The binder covered a largely helical surface of a type II toxin-antitoxin system RelE/ParE family toxin from Bacillota. This surface ran from an N-terminal strand, along a helix bearing both charged and hydrophobic side chains, to a proline-rich loop.

Target sequence: MRIHFSSTKIEKILTNERLINRNYNKEHAKRIKSRLTELQSARNLSEIPQTPPPRRHKLNGDYRDCWGIDYSRNFRIIIEPMGNFDISDLSTITEVKIVTLEDYH

Starting minibinder, 68 residues: NYIFSDFLDNVKNLQDFEKFIEKLRKNMEEALKKLPPEDRETYKKIYRRAKRMFRELFEEKMEEEEKQ

The predicted pose of the binder on its target:
């Protein structure tokens, strides 16, 4: 998919393997790189599995327009669909913005 | 269009690239063990596209180094 970033800080870190390795522990850095590779290589959001390891899931509340993609049991990447899409059909979502990475639970 | 091209910074030759691809394959197979059957074929397609992307980036890197 086409990937955008919510901030220049997140973009700088996540597009640079050395900065990923510096900002995250070894296990998280490995999984973040795998999730980013999958997001880039998927044609649309429907191709990202709803089961572990990525466990794609719809978010609520402040993130009600967003999806979570796990990179560990307690940590996820928050993405927001972009462009022209039909929310009832994930195969129409071909662009995403990475909003943040967060500890959740 | 590939935003993760620097993932190959430590890949200097074909042997390094083959090791990089083998690591990518092992990570994919680890994930496949956890996925239900209906998701496995789609995930393999993602992996094949990722492998092609990194091969294209590797070939571009080797061409740029030859021009120097």
């Amino acid at each position: 998919m086409r990937i955008h970033f919510s901030s220049t800080k997140i973009e700088k870190i996540l597009t640079n393997e050395r900065l990923i390795n510096r900002n995250y522990n070894k296990e998280h850095a490995k999984r973040i790189k795998s999730r980013l590779t999958e997001l880039q290589s998927a044609r649309n959001l429907s191709e990202i599995p709803q089961t572990p390891p990525p466990r794609r899931h719809k978010l609520n509340g402040d993130y009600r327009d967003c999806w979570g993609i796990d990179y560990s049991r307690n940590f996820r990447i928050i993405i927001e669909p972009m462009g022209n899409f039909d929310i009832s059909d994930l195969s129409t979502i071909t662009e995403v913005k990475i909003v943040t990475l967060e500890d959740y639970h | 269009n590939y935003i993760f091209s620097d993932f190959l910074d430590n890949v200097k030759n074909l042997q390094d690239f083959e090791k990089f691809i083998e690591k990518l394959r092992k990570n994919m197979e680890e994930a496949l063990k956890k996925l239900p059957p209906e998701d496995r074929e789609t995930y393999k397609k993602i992996y094949r596209r990722a492998k092609r992307m990194f091969r294209e980036l590797f070939e571009e890197k080797m061409e740029e180094e030859e021009k120097q």

The binder's N-terminal loop lay against target I3, F5, I20 and L36. Its second helix covered the target from T37 to E47, and the turn between its helices met the proline-rich loop. All structures and outcomes here were computed, and none was tested experimentally. Each design was made from the parent sequence, meaning the best one found up to that point.

## Design 1: F54→R

The substitution F54→R was predicted to be very harmful. In the parent sequence, this ring on the second helix rested against target T37; with arginine, the binder could not be placed reliably. A charged side chain is probably a poor partner for the threonine's methyl group.

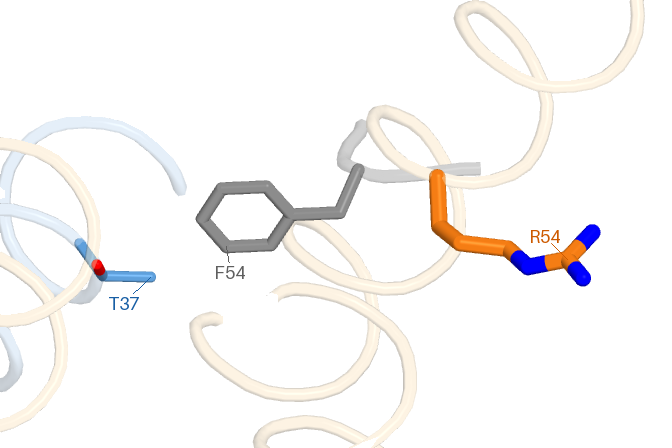
F54→R overlaid on the parent pose near target T37, with the old side chain in gray, the new one in orange and target residues in blue. Dashes in these pictures mark polar contacts in a single prediction; the description keeps to bonds found in a majority of the models.

## Design 2: R49→E

With R49→E, the design scored far below the parent sequence. Binder R49, on the second helix, had formed a salt bridge with target E47 and a hydrogen bond to the backbone of target S41, while lying against target R43 despite their shared charge. Glutamate can make neither bond and would likely repel E47, which may explain why no dependable binding mode emerged.

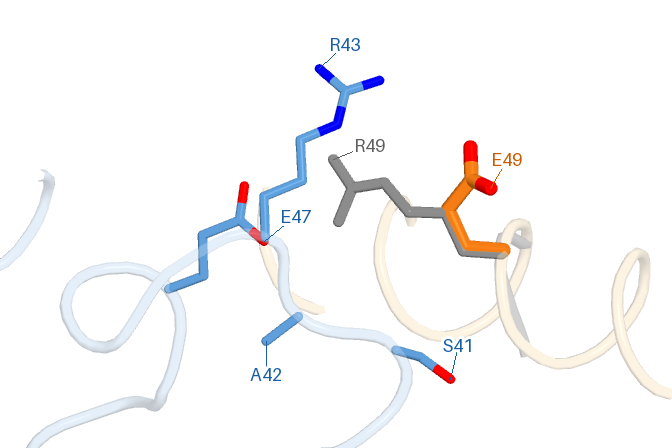
R49→E overlaid on the parent pose, with target S41, A42, R43 and E47.

## Design 3: F4→T and A50→K

Together, F4→T and A50→K were predicted to be strongly harmful. Binder F4, in the N-terminal loop, had nestled against target I3, L36 and Q40, while A50 on the second helix only grazed target T37 and S41. The new complex was too uncertain to interpret. Lost hydrophobic surface at position 4, crowding at position 50, or both could have been responsible.

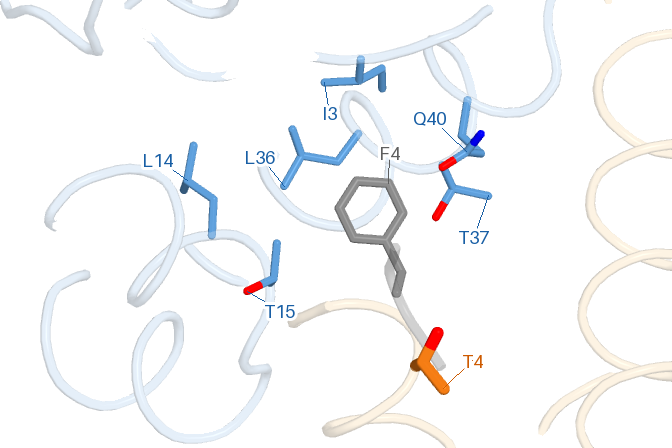
F4→T overlaid on the parent pose, with target residues including I3, L36 and Q40.

## Design 4: N27→D and D39→E

The design carrying N27→D and D39→E scored above the parent sequence, and both substitutions were carried forward. On the first helix, N27 had only brushed target K30 and S34, whereas D27 formed a salt bridge with K30. On the second, D39 had scarcely reached the proline-rich loop. The longer E39 lay against target P49 and hydrogen-bonded to target T51 and the backbone of Q50. Either the charge pairing or the added reach could account for the gain.

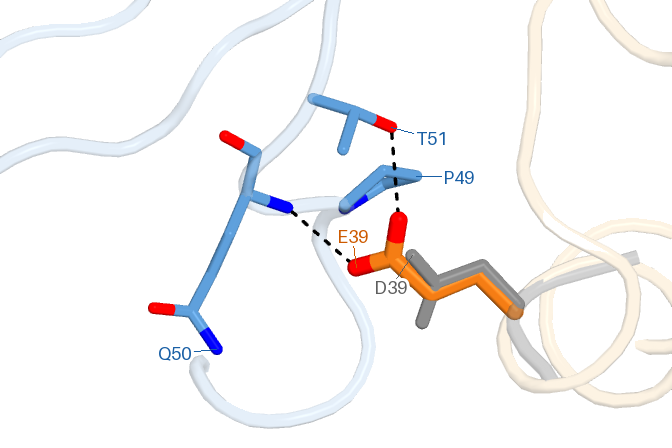
D39→E beside target P49, Q50 and T51.

## Design 5: I3→L and F54→W

Combining I3→L with F54→W was predicted to be very harmful. In the binder's N-terminal loop, L3 kept the contacts with target I3 and F5 and the backbone hydrogen bond to target Q40, and also reached L36. Binder W54, although larger than phenylalanine, made only glancing contact with target T37. That makes tryptophan the likelier cause, but the substitutions were not tested separately.

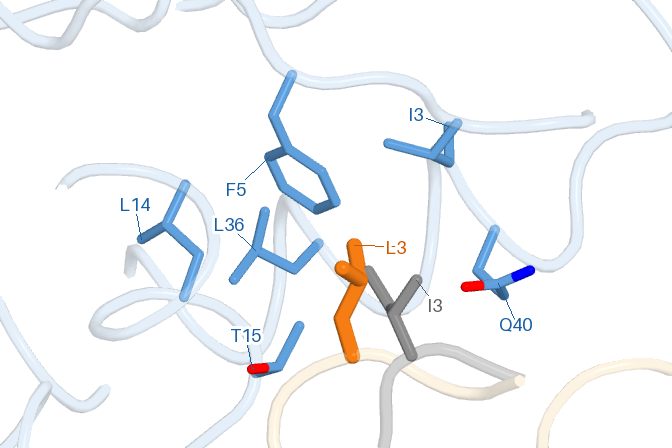
I3→L among target residues including I3, F5, L36 and Q40.

## Design 6: A50→P

A50→P scored far below the parent sequence. The alanine had made only marginal contact with target T37 and S41, yet the variant had no convincing placement. Proline lacks a backbone amide hydrogen and probably distorted the second helix right beside binder R49.

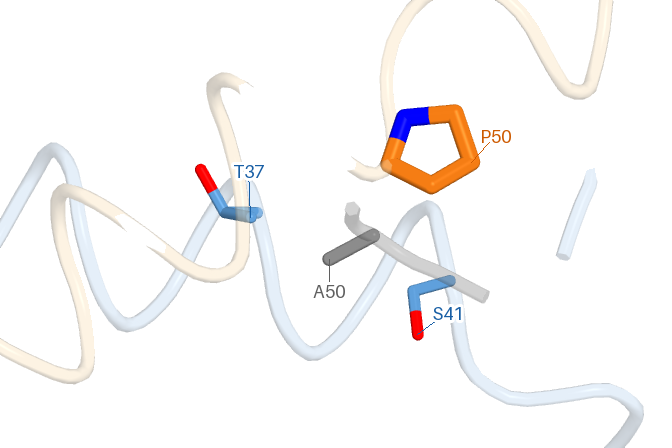
A50→P next to target T37 and S41.

## Design 7: Y2→D and L35→Y

The pair Y2→D and L35→Y was predicted to be highly harmful. Binder Y2 had skimmed target Q40, and L35, in the turn between the helices, had sat against target P49. The variant's position was uncertain. Tyrosine may have been too bulky for the turn, although the new charge near the N-terminus could also have mattered.

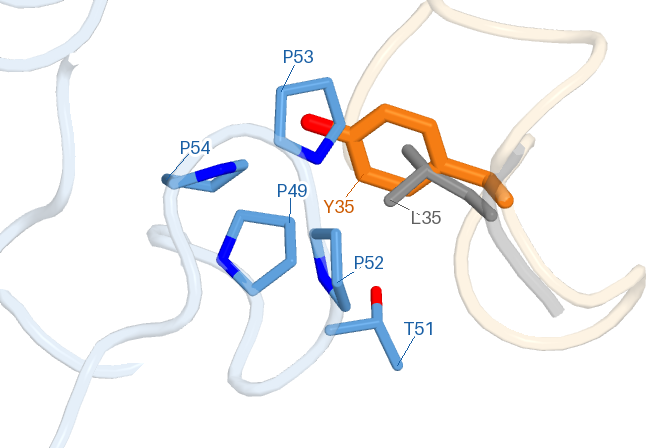
L35→Y by target P49, T51, P52, P53 and P54.

## Design 8: F7→K and R49→D

With F7→K and R49→D, the design scored far below the parent sequence. Binder F7, in the N-terminal loop, had lain against target E17, I20 and K33, and R49 had bonded to target S41 and E47. No trustworthy complex was predicted. Lysine presumably replaced the ring poorly, while aspartate, like glutamate earlier, would put a negative charge near target E47.

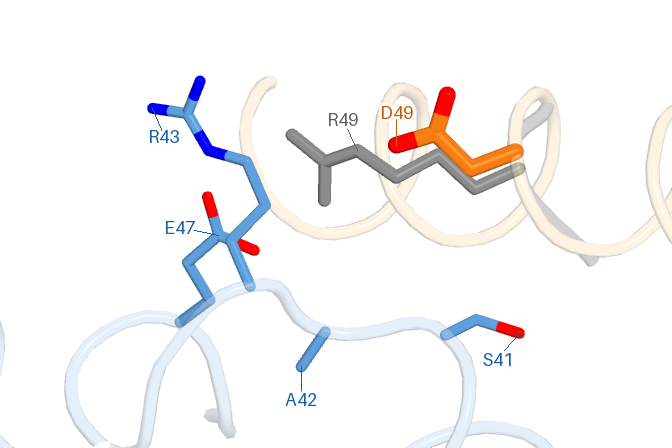
R49→D overlaid on the parent pose, with target S41, A42, R43 and E47.

## Design 9: F4→D and I46→Y

F4→D with I46→Y was predicted to be severely harmful. Binder F4 had contacted target L36 and Q40, and I46 on the second helix had fitted among target E38, S41, A42 and E47. The new contacts could not be established. A charge beside target L36 would likely be costly, and tyrosine may not have fitted the isoleucine's space.

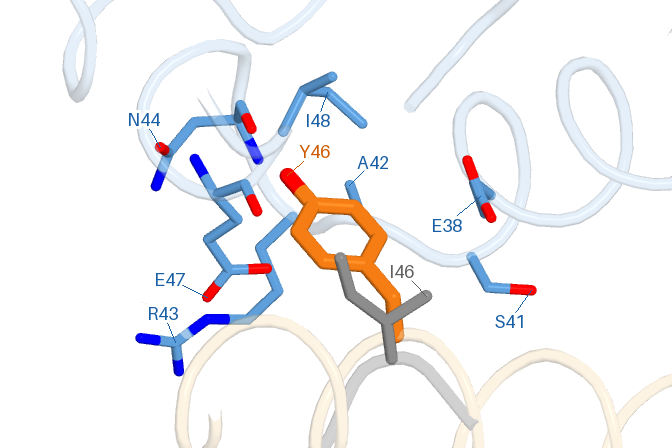
I46→Y overlaid on the parent pose, with target residues including E38, S41, A42 and E47.

## Design 10: L35→V and A50→K

The combination of L35→V and A50→K scored far below the parent sequence. It gave no reliable arrangement of the two chains. The shorter valine may have fallen short of target P49, which leucine had reached, and lysine may have crowded target T37 and S41, which alanine had only grazed. Both designs containing A50→K fared badly, but neither isolated it.

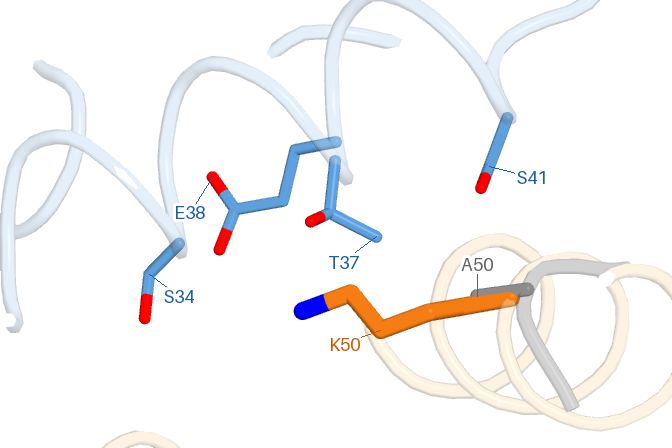
A50→K facing target S34, T37, E38 and S41.

## Design 11: E39→W

E39→W was predicted to be helpful and became part of the parent sequence. Glutamate had touched target P49 and hydrogen-bonded to Q50 and T51; tryptophan gave up those bonds and spread across target E47, I48 and P49. Broad packing appeared to be worth more here than polar bonds.

Elsewhere, binder Y2 settled against target Q40 and binder L35 against target P53. Binder D6 lost its hydrogen bond to the backbone of target E17, and binder A31 and Y43 lost their contacts with target P53 and P49, respectively.

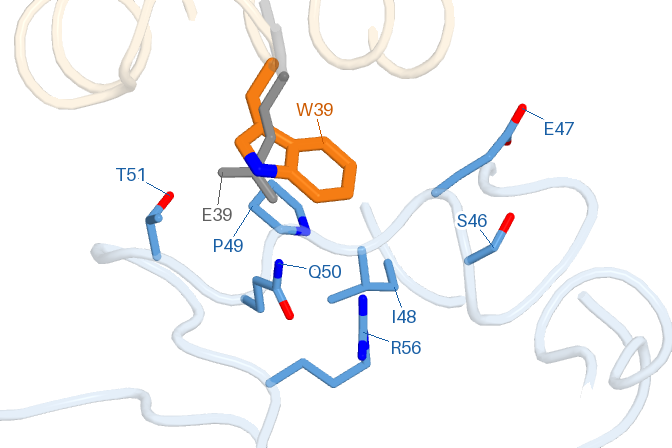
E39→W with target residues including E47, I48, P49, Q50 and T51.

## Design 12: F7→R

F7→R was predicted to be harmful. The phenylalanine had contacted target N16, E17, I20 and K33. Arginine kept only K33 and added a hydrogen bond to target T37, which apparently did not make up for the ring's hydrophobic packing. The contacts of binder D6, A31 and Y43 lost in the previous design returned, but binder Y2 no longer lay against target Q40, nor binder R49 against target S41.

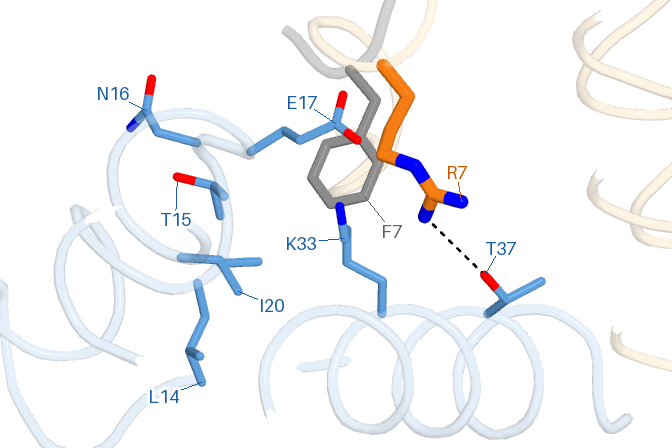
F7→R with target residues including E17, I20, K33 and T37.

## Design 13: R49→K

The R49→K design scored far below the parent sequence. The binder adopted a different pose, in which lysine made only faint contact with target D62, in place of arginine's interactions with target S41, R43 and E47. Positive charge alone therefore seemed insufficient. Arginine's longer reach and forked guanidinium group probably let it engage the S41 backbone and E47 at once.

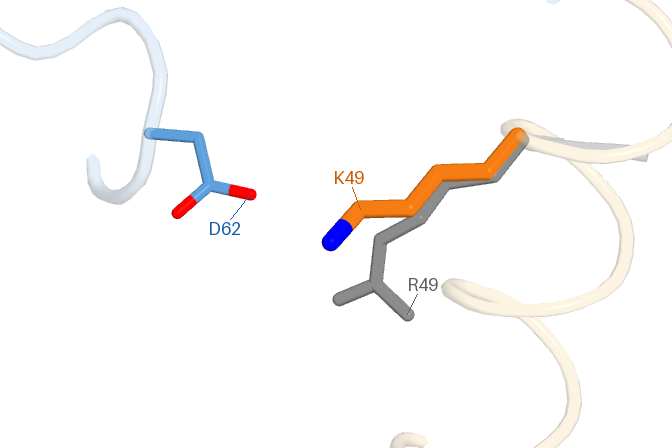
R49→K near target D62, with the parent binder overlaid on the new pose.

## Design 14: K34→H and R49→I

K34→H and R49→I together were predicted to be very harmful. Binder K34, at the end of the first helix, had leaned on target P53 close to the similarly charged target R31. The variant could not be positioned with any certainty. Isoleucine cannot form arginine's bonds to target S41 and E47, a plausible cause given the other results at position 49, while the histidine's own effect remained unknown.

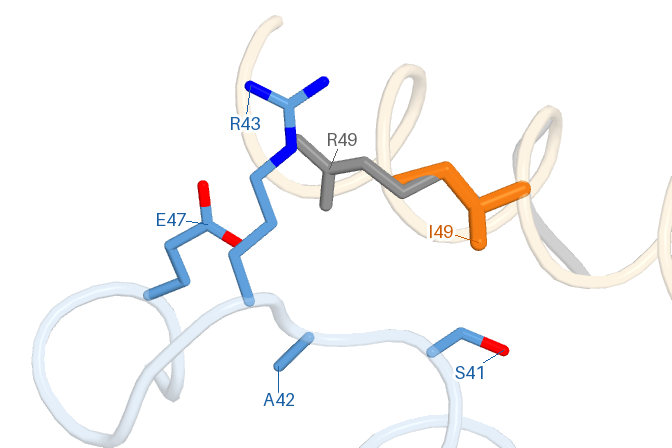
R49→I overlaid on the parent pose, with target S41, A42, R43 and E47.

## Design 15: D27→Y and I46→Y

With D27→Y and I46→Y, the design scored far below the parent sequence. No credible binding mode was found. One tyrosine removed the charge that had paired with target K30, and the other added bulk where isoleucine had fitted against target E38, A42 and E47. Either could explain the result, since I46→Y was again accompanied by another substitution.

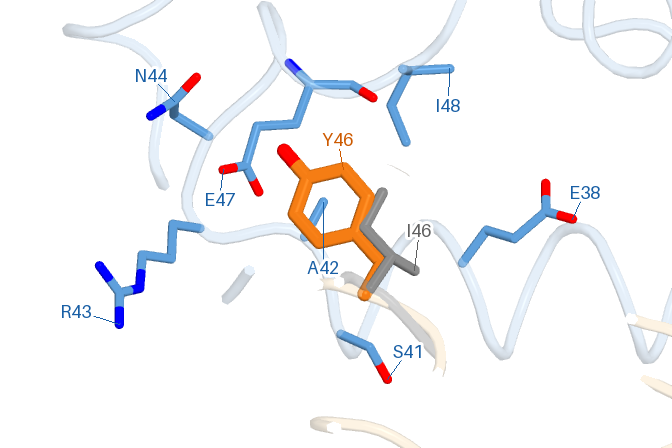
I46→Y overlaid on the parent pose, near target residues including E38, A42 and E47.

## Design 16: F4→L and D6→G

The design with F4→L and D6→G scored above the parent sequence, and both were kept. Leucine preserved phenylalanine's contacts with target L36, T37 and Q40. Position 6 stayed peripheral, with aspartate grazing target T15 and N16, and glycine T15 and E17. Nearby, binder I3 gained contact with target T15, and binder F7 with target L36. A smaller hydrophobic side chain, a more flexible backbone, or both may have let the loop sit closer.

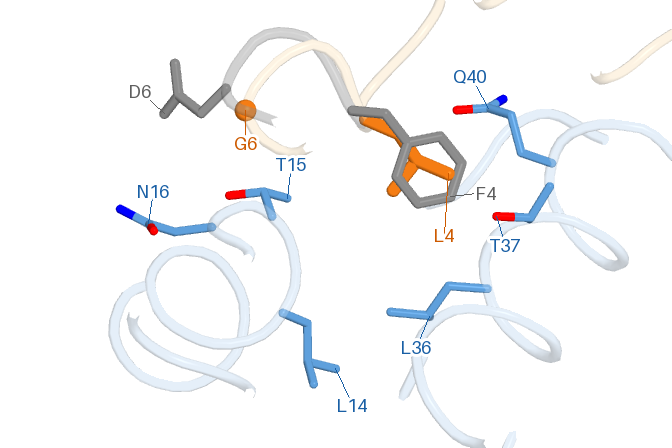
F4→L and D6→G with target L14, T15, N16, L36, T37 and Q40.

## What the target favors

Design 16 was the best overall and scored far above the starting sequence, with a confidently predicted interface. It carried F4→L, D6→G, N27→D and D39→W, the last reached by way of glutamate.

Final sequence: NYILSGFLDNVKNLQDFEKFIEKLRKDMEEALKKLPPEWRETYKKIYRRAKRMFRELFEEKMEEEEKQ

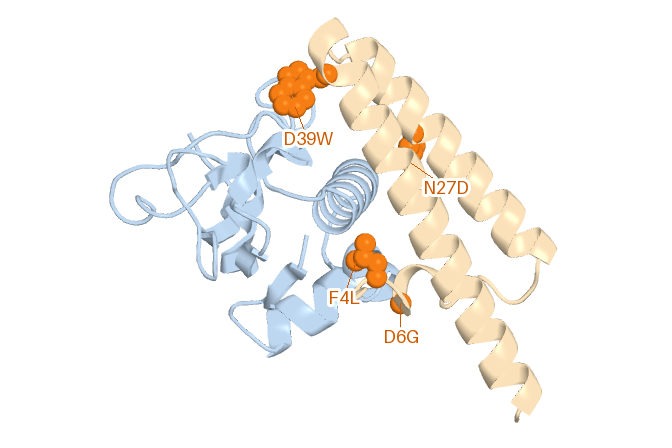
The final complex, with the target in pale blue, the binder in pale orange and side chains that differ from the start as orange spheres.

The predictions favor a hydrophobic N-terminal loop, with binder I3, L4 and F7 covering the patch around target F5, I20 and L36. On the second helix, they favor arginine specifically at position 49, bridging target S41 and E47, tryptophan at 39 across target E47 to P49, and phenylalanine at 54 against target T37. Less directly, because these positions changed only in paired substitutions, they support an acid at binder position 27 opposite target K30, leucine at 35 and isoleucine at 46.

They disfavor replacing binder R49, even with lysine, exchanging F7 or F54 for a positively charged residue, and putting proline at position 50. Polar residues at binder position 4, tyrosine at 46, lysine at 50 and tryptophan at 54 also look best avoided, although each was seen only alongside another substitution.